# Nanobody substitutions at a response regulator interface

The target was a Sulfurospirillum response regulator with a CheY-like receiver domain and a winged-helix DNA-binding domain.

Target sequence: MLDLGVMSCCNRYTVLCVDDEKEFLDYLSAILKLYFLEVYAVLSVKEAYEIIEDHPIDLIITDVYMPKINGIDFIQKIRSERSAISVIFLTACFEKDFLHAAIPLGLDAYLTKPVTLEKLFATLRRSIEIMENRSSKTYALKGGVSFDLIDEVVYTTASRKIIDLTPKELALLSLLVKNQHLILSKSVIEEYLWEFESIANSSVKTLIKKLRTKIGESAIVTHSTIGYSIVLEEKAS

Starting nanobody, numbered sequentially along the chain: EVQLVESGGGLVQAGGSLRLSCVASGITIEDNVMAWYRQPPGNERDWVATIYYDRTAYADSVKGRFTVSRDNAKNTLYLQMNSLEPEDTATYYCWDFNNNIWGQGTLVTVSS

Here is the predicted structure of the unmutated complex.
């Protein structure tokens, strides 16, 4: 009897493993298949791109040092295409240059070799927690509208009809949802949305009004003389 | 000394069944990730099945036909193989991920 609580969420996710050592890749994939919805295992970055083109991938586990194209370059390309796919790097100890290059790419975690069961599960747990937070970034606003913060899509909750927002309306909604427990003042909203812009003094109030007409009057509360806050339905009750 | 010993292999007609056993000594397998692999003649080892506590996973080629299980009291891993096909002919190995230990293998031959 082993309590792996968070690992129960893996059955919703697809993982791609990239490593040029076939025996290691086979062992890793055999374990991952106990938990994940789908596991792809490839020996090269070229094959990895082919898998990503053909299948939705939630998590990449990639070796750093591979022939031809290293794992850092691989993930740099993935990130340049605005992908938020979760990433675990496989690394050897004491690689200062690796950390300096990898941190800006937003790695979820890393897994050091040699791989033990304890290291593997600890690493996966961290990445699962990140993916659960990311996938739970769909917010039900009061009044029957949903907002997917990651894909920046707004839609009616029941019928899933897309609601088109302007870039500023979307930015305002994102700001309110990211700070859902705060009342945001007009000046904070202005600084975030109109950085370095010269704007008319009524832009926040007008933008709030426009947003309310699209997502419903009940989703945004005005706190007299203080600011604005978002109102969510209770989380996935 | 840690040792895994497979048994139960042999010659069987296509469509038949076999049960393989892997007895562990020097370790307890209850808390370990255990797996079956097979090596067809002249080919590389292929993954067959994995078990960890009550979780199991199978290669697509054996799903629905093979069942991995274990008896913790006997410290033994099993592979029940049904509806055997000639392409199932291989030496079957058990493997303990936690200790990275392989058995010596047991040969299964499936004749047409």
């Amino acid at each position: 009897m082993l309590d792996l609580g968070v690992m129960s969420c893996c059955n919703r996710y697809t993982v791609l493993c990239v490593d040029d050592e076939k025996e290691f890749l086979d062992y890793l994939s055999a374990i991952l298949k106990l938990y994940f919805l789908e596991v792809y295992a490839v020996l090269s970055v070229k094959e990895a791109y082919e898998i990503i083109e053909d299948h939705p991938i939630d998590l990449i586990i990639t070796d750093v040092y591979m022939p031809k194209i290293n794992g850092i370059d691989f993930i740099q390309k993935i990130r340049s295409e605005r992908s938020a796919i979760s990433v675990i790097f496989l690394t050897a100890c004491f690689e200062k240059d690796f950390l300096h290059a990898a941190i800006p790419l937003g790695l979820d975690a890393y897994l050091t070799k040699p791989v033990t069961l304890e290291k593997l599960f600890a690493t996966l747990r961290r990445s699962i927690e990140i993916m659960e937070n990311r996938s739970s970034k769909t917010y039900a606003l009061k009044g029957g509208v949903s907002f997917d913060l990651i894909d920046e899509v707004v839609y009616t909750t029941a019928s899933r009809k897309i609601i088109d927002l302007t870039p500023k309306e979307l930015a305002l909604l994102s700001l309110l949802v990211k700070n859902q427990h705060l009342i945001l003042s007009k000046s904070v909203i202005e600084e975030y949305l109109w950085e370095f812009e010269s704007i008319a003094n009524s832009s926040v109030k007008t933008l709030i009004k426009k947003l309310r007409t699209k997502i419903g009057e009940s989703a945004i509360v005005t706190h007299s003389t203080i600011g604005y806050s978002i109102v969510l339905e209770e989380k996935a009750s | 000394e840690v040792q895994l010993v497979e048994s139960g292999g042999g010659l069987v007609q296509a469509g038949g069944s076999l049960r393989l056993s892997c007895v562990a000594s020097g370790i307890t397998i209850e808390d370990n990730v255990m797996a079956w692999y097979r090596q067809p003649p002249g080919n590389e080892r292929d993954w067959v099945a994995t078990i960890y506590y009550d979780r199991t996973a199978y290669a697509d080629s054996v799903k629905g036909r093979f069942t991995v299980s274990r008896d913790n009291a006997k410290n033994t891993l099993y592979l029940q193989m049904n509806s055997l096909e000639p392409e199932d002919t291989a030496t079957y190995y058990c493997w303990d991920f936690n200790n990275n230990i392989w058995g010596q293998g047991t040969l299964v031959t499936v004749s047409s």

All structures and effects on binding described here were computed, so they are plausible estimates rather than measurements.

## CDR2 and the surrounding contacts

The first mutant was Y52W, in the binder's CDR2, where the tyrosine packed against target L117 and F121. It ranked far worse than the starting sequence, which remained the working design. No reliable binding pose emerged, perhaps because the larger indole could not fit beside those hydrophobic residues.

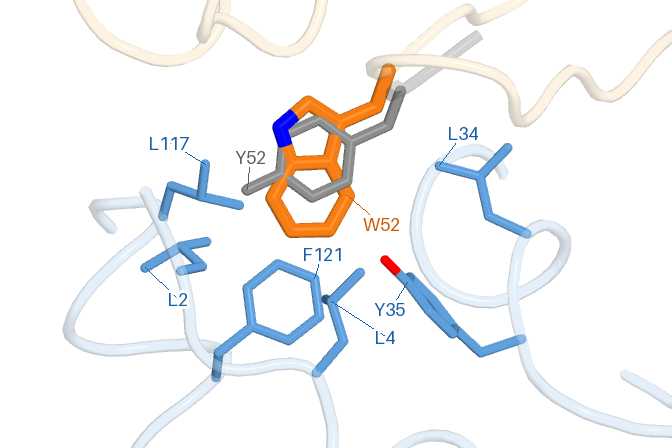
Y52W near target L34, Y35, L117 and F121, with the old side chain gray, the new one orange and target residues blue. Only one of the repeated predictions is pictured each time, with dashes for its possible hydrogen bonds; the text goes by what most predictions agree on, which may be fewer bonds.

T56S+N98F changed two marginal contacts: T56 in CDR2 grazed target L34, and N98 in CDR3 grazed target L117. Predicted affinity fell sharply, and the model could not place the binder with confidence. Either substitution could have been responsible.

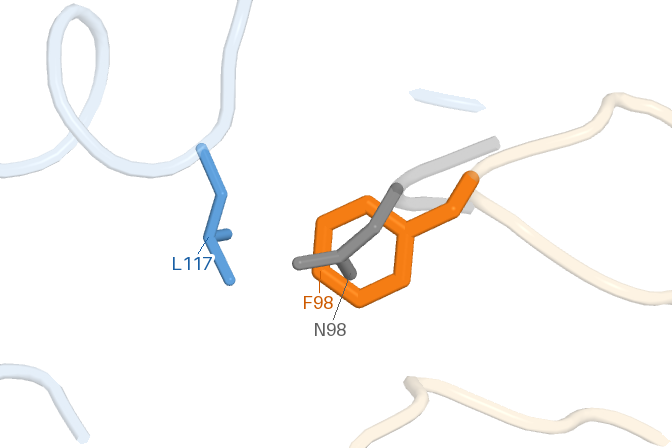
N98F beside target L117.

Y52L+Y53G replaced both CDR2 tyrosines, which lay against target L117 and F121 (Y52) and target M1 (Y53). The modelled interaction got much weaker, with no dependable pose. Lost aromatic surface and glycine's extra flexibility were both plausible causes.

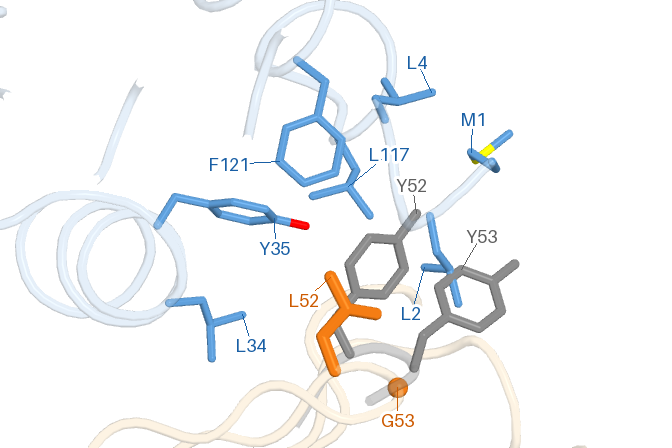
Y52L+Y53G near target M1, L2, L117 and F121.

Y53T altered only the residue resting on target M1. This mutant ranked worse. Threonine kept no consistent contact with the target, probably being too short to reach the methionine.

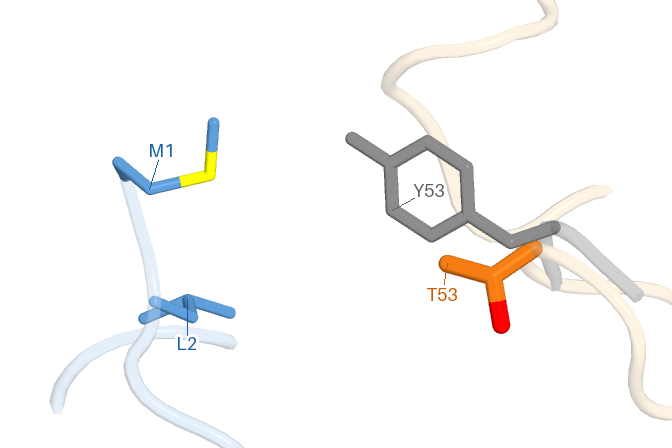
Y53T with target M1 and L2.

Next came T50Y, at a CDR2 threonine packed against target L34. Predicted affinity dropped steeply. The pose became uncertain, suggesting that a spot suited to threonine had no room for a ring.

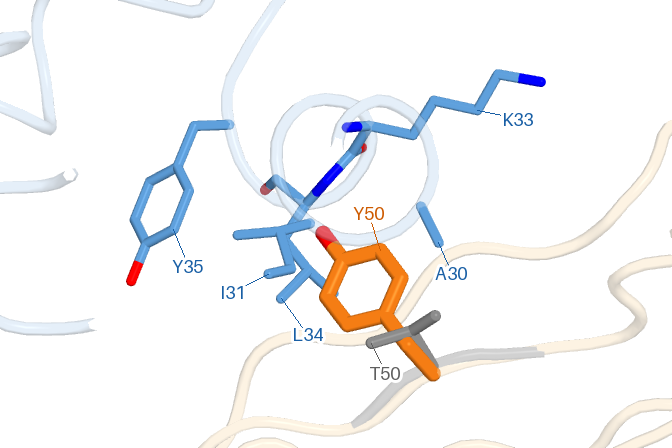
T50Y laid onto the earlier design's pose, near target A30, K33 and L34.

Y53D put an aspartate in place of the ring touching target M1. It ranked far worse and gave no trustworthy pose. A short, charged side chain was presumably a poor partner for nonpolar methionine.

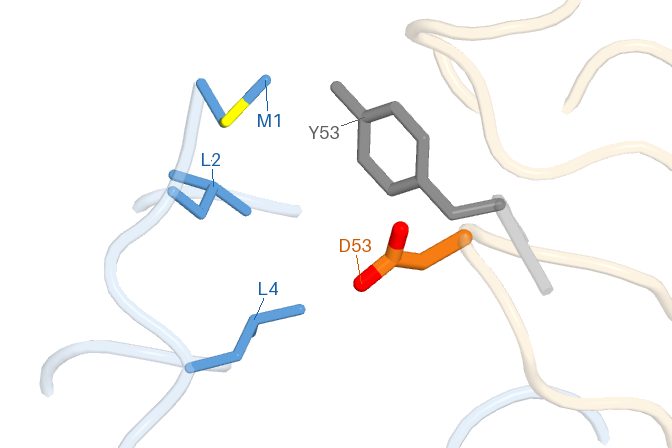
Y53D with target M1, L2 and L4.

## Contacts shared between CDR2 and CDR3

R55V+W95F involved both loops. R55 in CDR2 hydrogen-bonded to the backbone of target L34 and packed on Y35, while W95 in CDR3 lay against target Y27. The modelled interaction got weaker. V55 packed on L34 and Y35 without the hydrogen bond, and F95 had no stable contact. Binder V33 gained target F121 and binder F97 gained A30, but both Y52 and F97 lost target L117. The cost could not be assigned to either substitution.

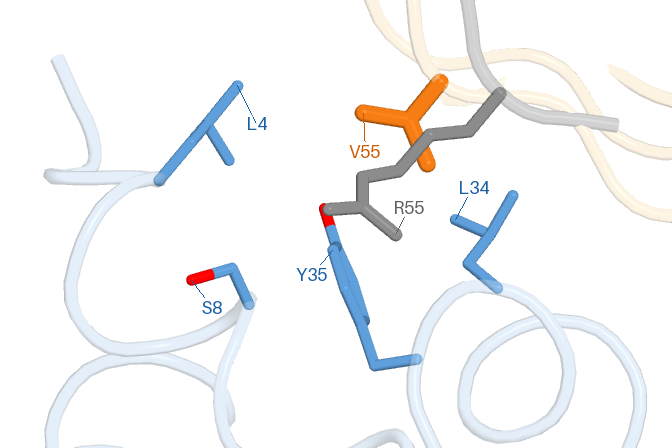
R55V near target L34 and Y35.

Y53E tried a longer acid in place of the tyrosine on target M1. Predicted affinity fell. Glutamate only brushed M1, so, like threonine and aspartate, it apparently could not replace the ring's broad packing surface.

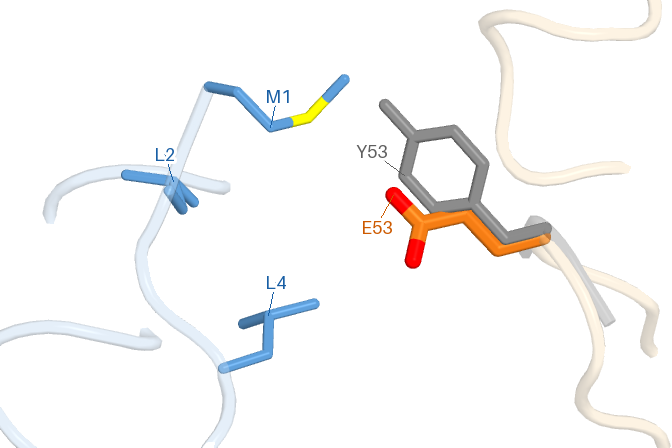
Y53E with target M1, L2 and L4.

N98I made the CDR3 residue at the edge of target L117 hydrophobic. The mutant ranked worse, and its placement was uncertain. A nearby leucine evidently did not guarantee a gain from a nonpolar side chain, though no contacts were available to explain why.

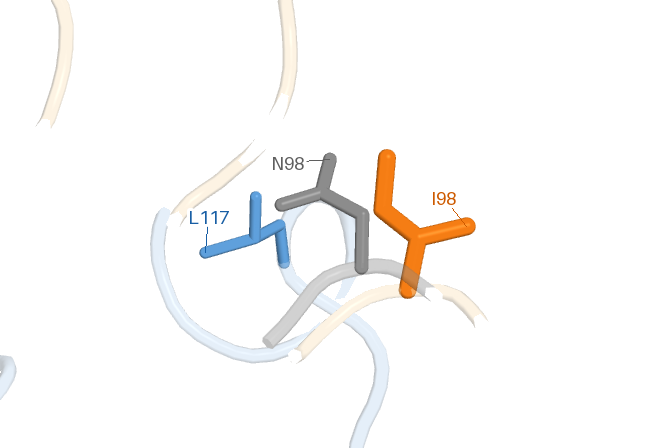
N98I beside target L117.

In I51L+Y53I, both in CDR2, the original I51 scarcely reached target L34 and Y53 packed on M1. Predicted affinity declined, and no convincing pose was found. This fitted a preference for tyrosine at 53, but I51L may have contributed.

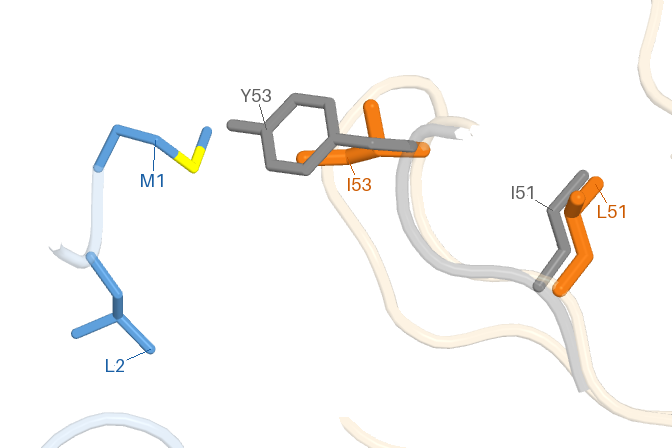
I51L+Y53I near target M1 and L2.

R55W exchanged the arginine that bonded to the target's L34 backbone and leaned on Y35. The modelled interaction got far weaker, without a settled pose. Like valine, tryptophan lacked arginine's charge and flexible reach, which may have been what this site required.

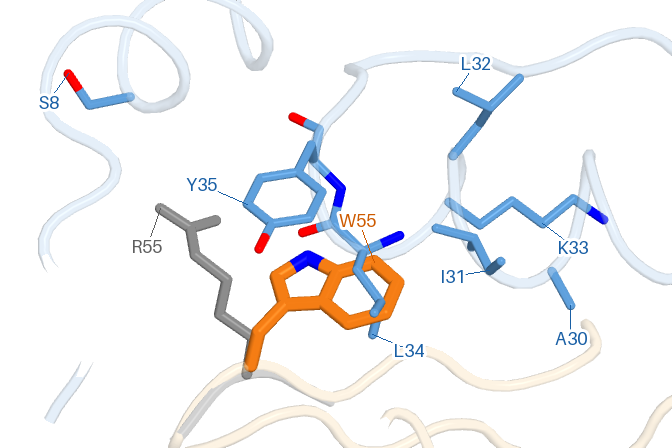
R55W laid onto the earlier design's pose, near target K33, L34 and Y35.

## CDR3 beside target Y27 and L117

N98Q+N100R lengthened two CDR3 asparagines, which made only glancing contact with target L117 and Y27, respectively. The pair ranked better and became the working design. Q98 now packed on L117 and R100 on Y27. Binder F97 gained target A30, while Y52 and F97 lost L117 and W95 lost Y27. Longer, flexible side chains probably reached surfaces the asparagines could not, although neither substitution was tested alone.

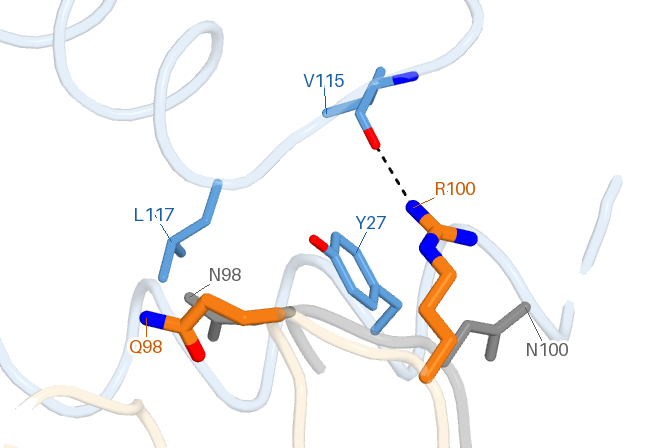
N98Q+N100R with target Y27, V115 and L117.

Q98W then replaced the new glutamine lying against target L117. Predicted affinity fell far below that of the working design, so Q98 stayed. Tryptophan packed on both L117 and E118, so the contacts did not explain the drop. Together with the phenylalanine and isoleucine mutants, it suggested that position 98 disfavored bulky hydrophobic groups.

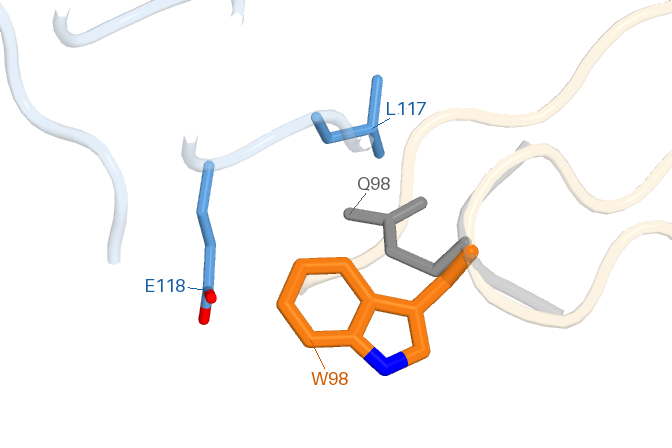
Q98W with target L117 and E118.

## CDR1 and the hydrophobic patch

V33M, added to N98Q+N100R, changed a CDR1 valine that packed on target L117. The modelled interaction got stronger, and the substitution was kept. Methionine reached target I31, L34, L117 and F121, its flexible nonpolar chain probably filling space that valine left open.

In the binder's framework, W47 gained packing on target D26, and D46 formed a salt bridge with target K22, though it also came near the like-charged D26. Meanwhile, binder Y52 lost target F121 and R100 lost Y27.

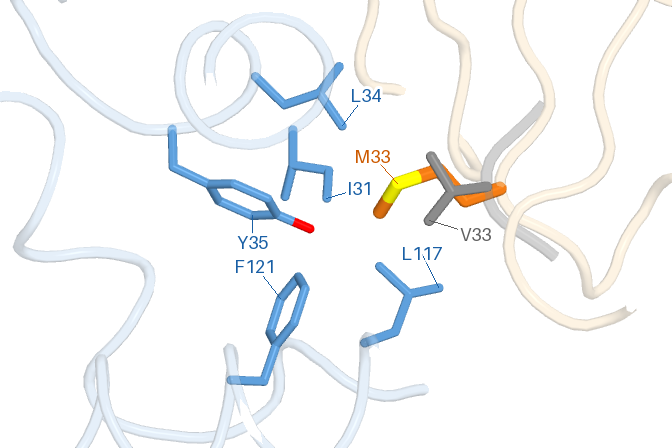
V33M among target I31, L34, Y35, L117 and F121.

## The interface as a whole

The best design was V33M+N98Q+N100R. It ranked far better than the start and had a confidently predicted interface.

Final sequence: EVQLVESGGGLVQAGGSLRLSCVASGITIEDNMMAWYRQPPGNERDWVATIYYDRTAYADSVKGRFTVSRDNAKNTLYLQMNSLEPEDTATYYCWDFQNRIWGQGTLVTVSS

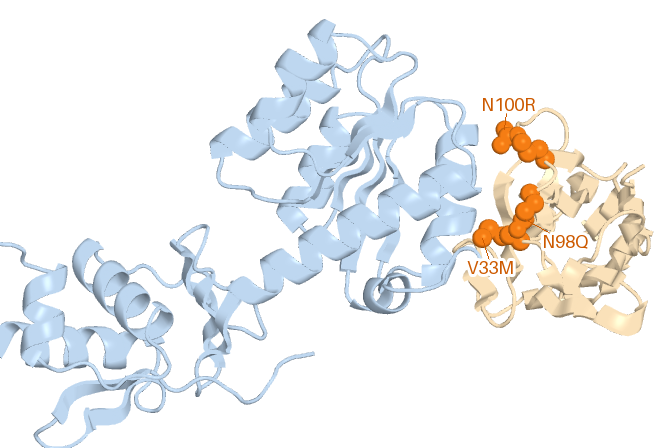
The final complex, with the target pale blue, the binder pale orange and the side chains that differ from the start as orange spheres.

The predictions favored a flexible hydrophobic side chain, methionine, at binder position 33, facing the target's I31/L34/L117/F121 patch. Nearby, binder F97 covered target Y27 and I31, and glutamine suited position 98 against L117. R100 arrived with Q98 but did not keep its packing, so its own value remained unclear.

In CDR2, the predictions favored the original residues. Small T50 packed on target L34 and hydrogen-bonded to the A30 backbone, with A57 against K33 and L34. Y52 ended up bonding to the target's L2 backbone and packing on D3, while Y53 covered M1. R55 combined its L34 backbone bond and packing on L34 and Y35 with a salt bridge to target D3.

The framework also contributed, though it was never varied. W47 lay along the target helix from D26 to K33, and the acidic D46 and D60 paired with target K22 and K33.

The predictions argued against large rings at 50 and 55, tryptophan at 52, small or acidic replacements for Y53, and bulky hydrophobic residues at 98.